Tuning a nanobody against a Streptomyces MDMPI C-terminal domain-containing protein

The surface this nanobody covers is a patch of loops and short stretches of strand on an MDMPI C-terminal domain-containing protein from Streptomyces. Charged side chains lie there beside small nonpolar ones and exposed backbone.

The target sequence: MHRYDAEAARGGTPSPIAPDFAVDGIDELLRGFHARSRSRLRSEEPRVLRVRAVDAGPDAVWTVRLSAEPPVTVRTAEGPAEAELSGPADRLYLALWNRTEVPRVTGDASLAALWRERAGI

The starting nanobody, 117 residues long: QVQLQESGGGLVQPGGSLRLSCAASGFTISDYFMRWYRQAPGEEREFVAFIDAGTGETNYADSVKGRFTISRDNGKNTLYLQMNSLKPEDTAVYFCVASGASRPPSWGQGTQVTVSS

Co-folded model of the target and the binder:
Amino acid sequence: MHRYDAEAARGGTPSPIAPDFAVDGIDELLRGFHARSRSRLRSEEPRVLRVRAVDAGPDAVWTVRLSAEPPVTVRTAEGPAEAELSGPADRLYLALWNRTEVPRVTGDASLAALWRERAGI
Amino acid sequence: QVQLQESGGGLVQPGGSLRLSCAASGFTISDYFMRWYRQAPGEEREFVAFIDAGTGETNYADSVKGRFTISRDNGKNTLYLQMNSLKPEDTAVYFCVASGASRPPSWGQGTQVTVSS
């Protein structure tokens, strides 16, 4: 994450991020940072968001449950979701840090908007 | 063709009860999150109740907690809202909503509930 941000800040074209490294970054963001009380991701009604890195195998999928409490994220494709944010792992990683647009959004688009509004680091 | 059809609304006195139904067609509700919202004249839609129709997990807005019960019958592909201890402020059009990741949320047409003495 920090190397990529530094490269973008200097106006250069960022180096490609390996899918495995991007997946680890996504996992740290979703299950680490946003699971903490510092995260501003909250919803009074329950919401369920899926995140999928389409080029990193079937296990590169996360289900994020939003509530009035800190989000809970499980690495699973099981069960329903209200929206899915998906794309190549490196692009998805940047999008989840609000550096770029989400490559693909399906389902309830208001959940992608909630992410952009509340998930700022 | 996905459709949600609400029924069971009507006029009721304060303290009374109503049971709303939402018949779903074109999809299987157990694969979806189902909600009731309501909207009073001139107001924004308000969340009422949530159910994961597969697991049975529920959640309620604070204003209806203890008085309203959301449920479903997956065999009939139908969502319910049992409304007890009704108050004038519960007067609204009630909407059934299905949410899944493959398409935008599906909304019913609504059913009117009027609580008045």

Numbering runs sequentially along each chain and follows no antibody scheme. Every structure and effect described here is computed, not measured.

In the starting model, the binder's R35 forms salt bridges with target E45 and E82. Aromatic binder residues lie against target E45, P46, V48 and the P80 to E82 loop, while CDR3 makes backbone hydrogen bonds. Each candidate adds mutations to the incumbent, the best design so far. Mutated residues always belong to the binder, and target residues are labelled as such.

Q: D31 grazes target P80, P105 rests on target D108, and A101 sits against target A81 and A83 while its backbone bonds to target A81, T106 and G107. Is combining D31→M, A101→R and P105→Y bad news for predicted binding?

A: Yes, very bad news. The candidate has no reliable placement on the target. Arginine may be too large for the alanine's snug site, but no single mutation can be blamed.

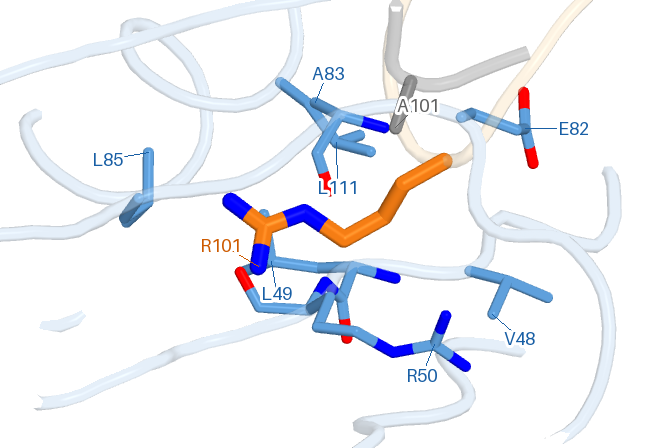
A101→R, overlaid on the incumbent's pose near target V48, R50, E82 and A83, with the old side chain gray, the new one orange and target residues blue. In every panel, a dashed line is a polar contact in that particular model; the description keeps to bonds found in a majority of the models.

Q: Is complex formation predicted to be favoured or disfavoured by D31→Y alone, at the CDR1 position that grazes target P80?

A: Neither; it is about the same, and the incumbent stays. Tyrosine also only brushes target P80, so the position is probably too peripheral for a ring to help.

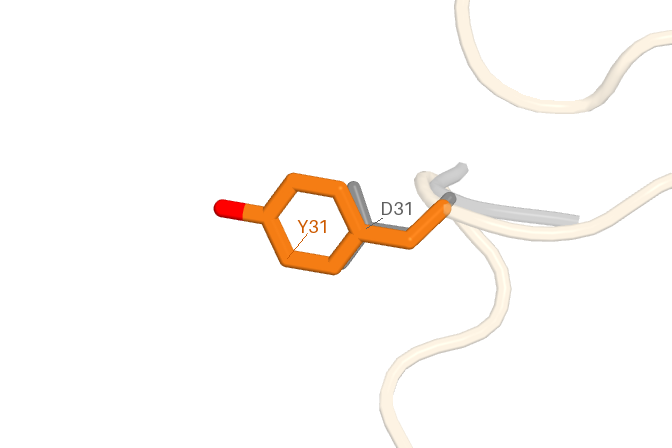
D31→Y, with no target residue near enough to draw.

Q: G100 in CDR3 lightly touches target A81, E82 and G107. Does G100→T enhance predicted binding?

A: No, it reduces it. Threonine keeps those faint contacts and adds another with target D108. Its side chain branches close to the backbone, which may hinder the shape this loop needs.

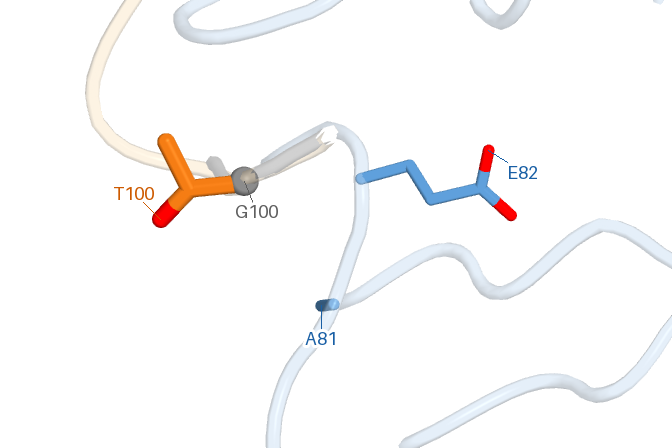
G100→T beside target A81 and E82.

Q: R35 pairs with target E45 and E82 and hydrogen-bonds to the backbone of target P46. F50 leans on that same proline, and P104 skims target G107. May I ask whether R35→S with F50→L and P104→A is bad news for modelled binding?

A: Yes, it's bad news, and no dependable pose emerges. Losing the arginine's salt bridges is a plausible cause, though the other mutations may contribute.

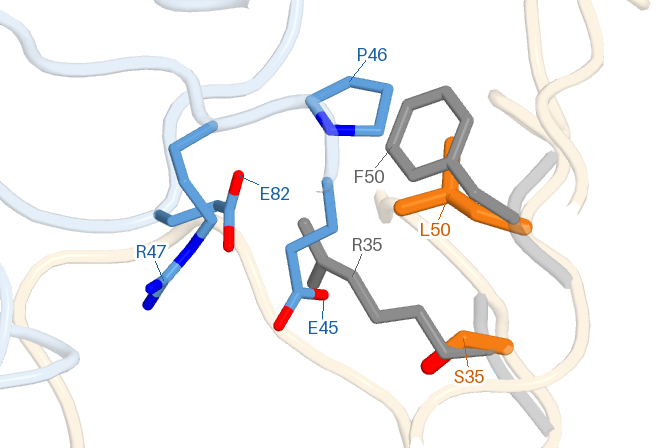
R35→S and F50→L, overlaid on the incumbent's pose near target E45, P46, R47 and E82.

Q: Does the prediction favour or disfavour the complex when G100→P replaces the glycine beside target A81, E82 and G107?

A: It disfavours it. Proline brushes the same residues, and binder A101 even gains contact with target E82. The contacts don't explain the loss, but proline, like threonine, may restrict the backbone unhelpfully.

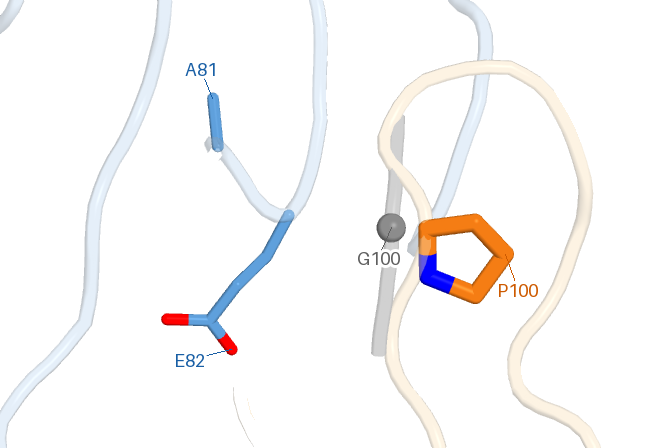
G100→P beside target A81 and E82.

Q: F33 covers target V48, P80, A81 and E82, R35 bridges target E45 and E82, and N59 meets target P46. Does the variant with F33→P, R35→N and N59→F enhance predicted binding?

A: No, it is essentially unaltered, so the incumbent stays. The nanobody docks differently, however: P33 lies on target R52, N35 grazes target V54, and F59 rests on target V54 and P88. A similar result in another pose does not show that the original contacts are dispensable.

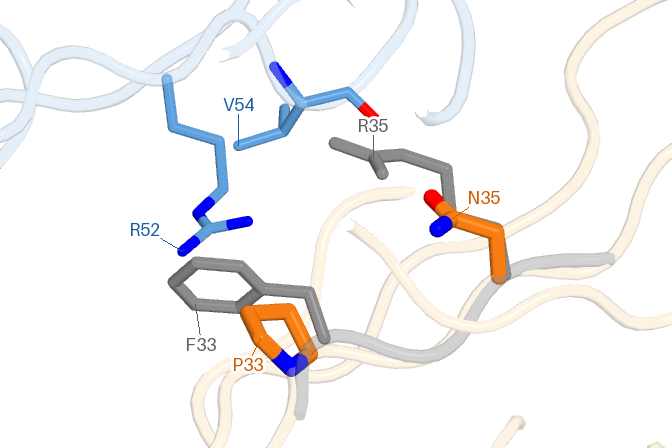
F33→P and R35→N near target R52 and V54, with the old binder overlaid on the new pose.

Q: F33 lies over target V48 and the P80 to E82 loop, F50 against target P46, and S99 against target E82. Are F33→V, F50→L and S99→R together bad news for expected binding?

A: Yes, very bad news, with no trustworthy pose. An arginine near a glutamate looks attractive, but it may crowd the site while the two smaller side chains give up packing. These effects can't be separated here.

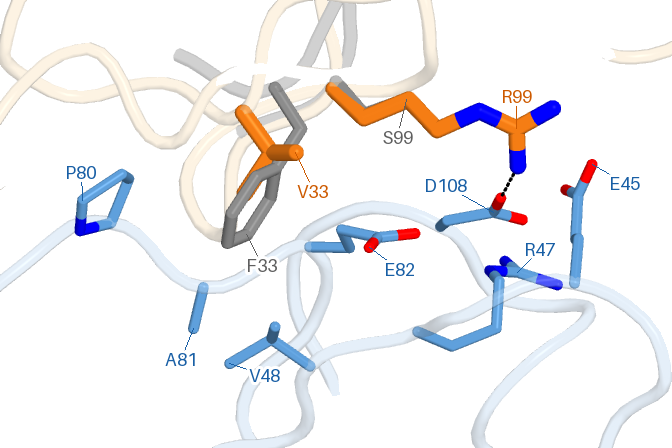
S99→R and F33→V among target E45, R47, V48, P80, A81, E82 and D108.

Q: R35 in CDR1 holds target E45, E82 and the backbone of target P46. Is modelled complex formation favoured or disfavoured by R35→N on its own?

A: Strongly disfavoured, and the binder finds no convincing placement. Asparagine is neutral and probably too short to span the two glutamates. The earlier candidate that tolerates it docks differently, which suggests that the original pose depends on arginine.

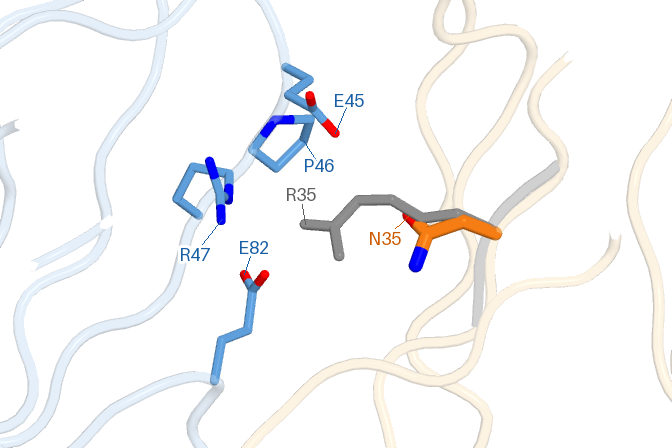
R35→N, overlaid on the incumbent's pose near target E45, P46, R47 and E82.

Q: Does G100→W, at the glycine that skims target A81, E82 and G107, enhance predicted binding?

A: Yes, it enhances it, and this candidate becomes the incumbent. Tryptophan also reaches target A83 and D108, though all its contacts are light. It constrains the backbone less than threonine or proline, so it may add a little coverage without distorting the loop.

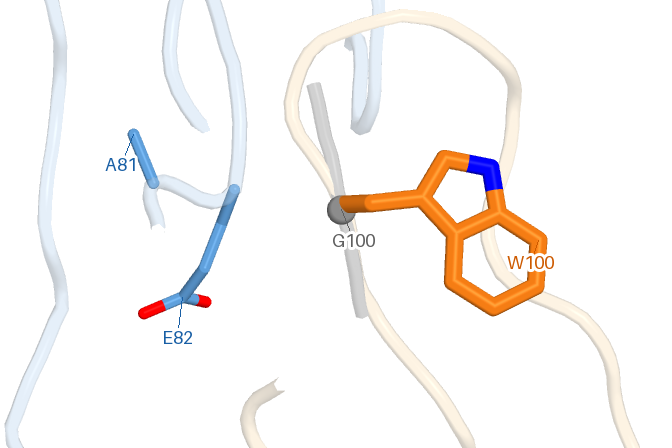
G100→W beside target A81 and E82.

Q: F33 in CDR1 presses against target V48, P80, A81 and E82. Is F33→I bad news for computed binding?

A: No, it's good news, and I33 joins W100 in the incumbent. Isoleucine covers the same residues, while binder E57 loses its salt bridge with target R65. The contacts alone don't explain the gain, but a compact aliphatic side chain may fit this patch better than a flat ring.

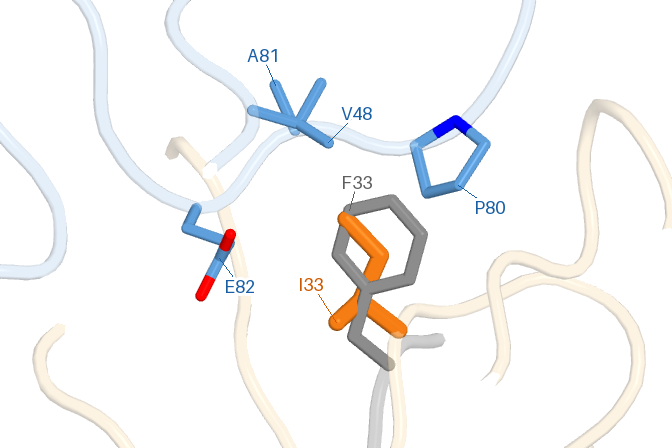
F33→I against target V48, P80, A81 and E82.

Q: D52 now pairs with target R65, A101 bonds through its backbone to target A81, T106 and G107, and R103 grazes target G107 and D108. Is the predicted complex favoured or disfavoured by D52→E, A101→T and R103→K?

A: Neither, and the incumbent stays. E52 keeps the salt bridge, K103 remains peripheral, and T101 adds a hydrogen bond to the backbone of target A81. Binder S99 gains a hydrogen bond to target E82, while binder A53 replaces I33 against target P80. Gains and losses may cancel.

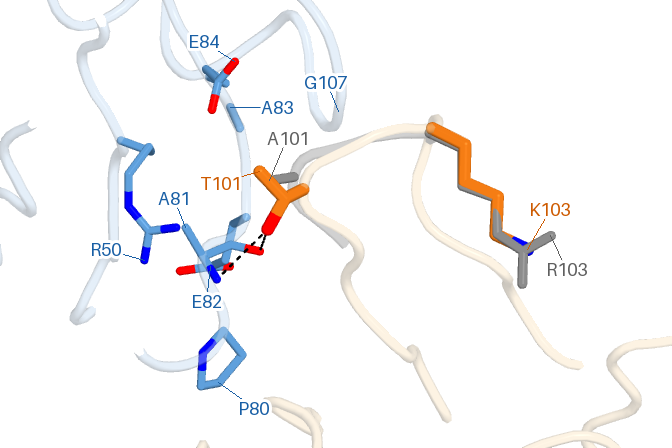
A101→T and R103→K near target R50, P80 to E84 and G107.

Q: S102 in CDR3 makes only glancing contact with target T106 and G107. Does S102→T enhance modelled binding?

A: No, it reduces it. Threonine touches the same residues just as lightly, binder D52 settles against target P80, and binder E57 regains its salt bridge with target R65. None of this accounts for the decline; perhaps the branched side chain disturbs the loop.

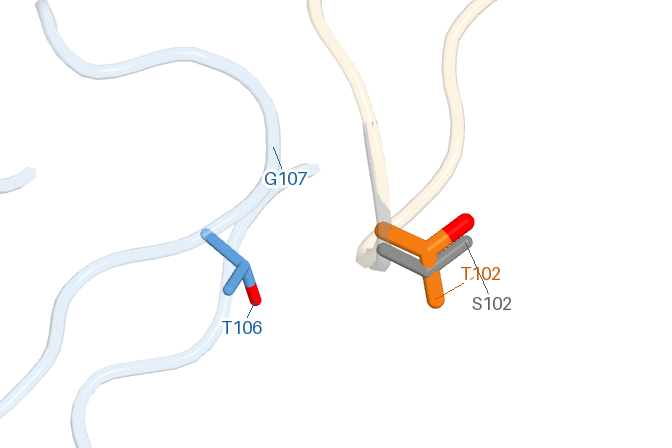
S102→T beside target T106 and G107.

Q: N59 in CDR2 rests on target P46, A101 bonds to target A81, T106 and G107, and R103 skims target G107 and D108. Would N59→S with A101→T and R103→K be bad news for predicted binding?

A: No, it's good news, and all three enter the incumbent. S59 still meets target P46, and K103 stays at the margin. T101 keeps the backbone bonds and adds one to the backbone of target A81, binder S99 bonds to target E82, and binder R35 now also lies against target E45. The extra polar contacts may help, but they also appear in the neutral candidate with D52→E, so they are unlikely to be the whole explanation.

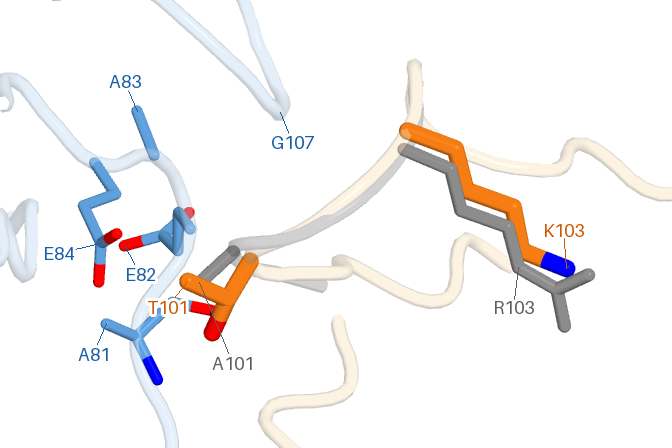
A101→T and R103→K near target A81 to E84 and G107.

Q: In this incumbent, D52 in CDR2 sits against target P80. Is complex formation expected to be favoured or disfavoured by D52→E?

A: Neither, so aspartate stays. The longer glutamate forms a salt bridge with target R65, and binder A53 again displaces I33 from target P80. That rearrangement, or the cost of taking charged groups out of water, may offset the new pairing.

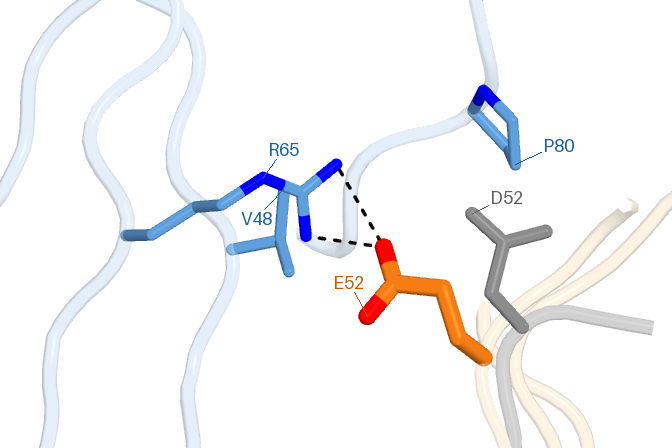
D52→E near target V48, R65 and P80.

Q: D31 still only brushes target P80. Does D31→N enhance computed binding?

A: No, it is about the same, and the mutation is not kept. Asparagine makes the same faint contact, suggesting that the charge here matters little.

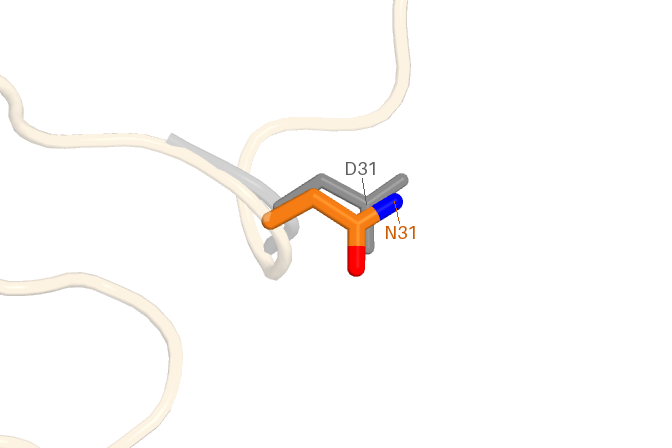
D31→N, with no target residue close enough to show.

Q: G54 in CDR2 has no consistent contact with the target. Is G54→R bad news for predicted binding?

A: No, neither good nor bad, and the incumbent stays. Arginine reaches target G79 and P80, but a flexible side chain at the rim may gain too little to pay for being held still.

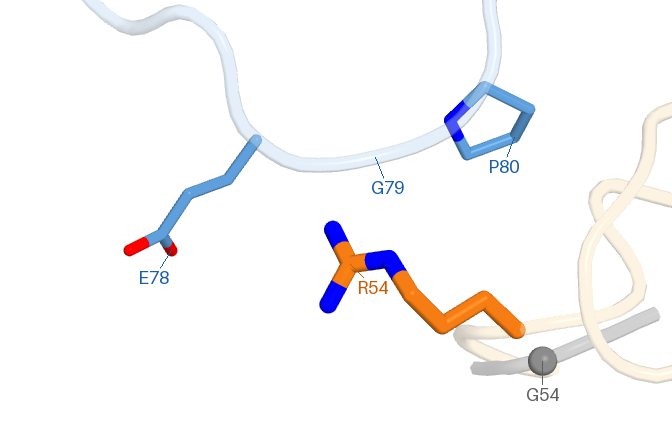
G54→R near target E78, G79 and P80.

The best design overall carries F33→I, N59→S, G100→W, A101→T and R103→K. It is predicted to bind far better than the starting nanobody, and its interface is modelled with confidence.

Its sequence: QVQLQESGGGLVQPGGSLRLSCAASGFTISDYIMRWYRQAPGEEREFVAFIDAGTGETSYADSVKGRFTISRDNGKNTLYLQMNSLKPEDTAVYFCVASWTSKPPSWGQGTQVTVSS

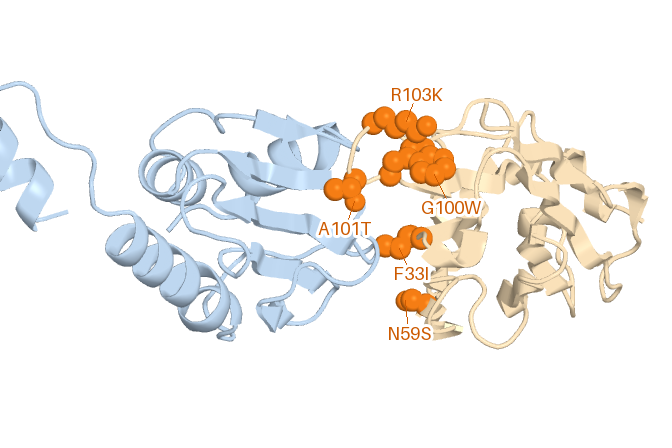
The whole final complex, with the target pale blue, the binder pale orange and the side chains that differ from the start as orange spheres.

On this surface, the predictions favour a long, positive side chain at binder position 35, where arginine spans target E45 and E82. Around it they favour close packing: isoleucine at 33 over target V48, P80 and E82, with the binder's retained aromatics Y37, F47 and F50 covering target E45, P46 and V48. A small serine suffices at 59, and binder E57 offers an acidic partner to target R65.

In CDR3, they favour tryptophan at 100 and a small residue at 101 that preserves the backbone bonds to target A81, T106 and G107. Hydroxyl side chains at 99 and 101 can add hydrogen bonds.

They argue against shortening R35, placing threonine or proline at 100, or putting threonine at 102. Arginine at 99 or 101 is also suspect, though each appears only alongside other mutations. Single changes at 31, 52 and 54 leave predicted binding about where it is, even when they add a contact.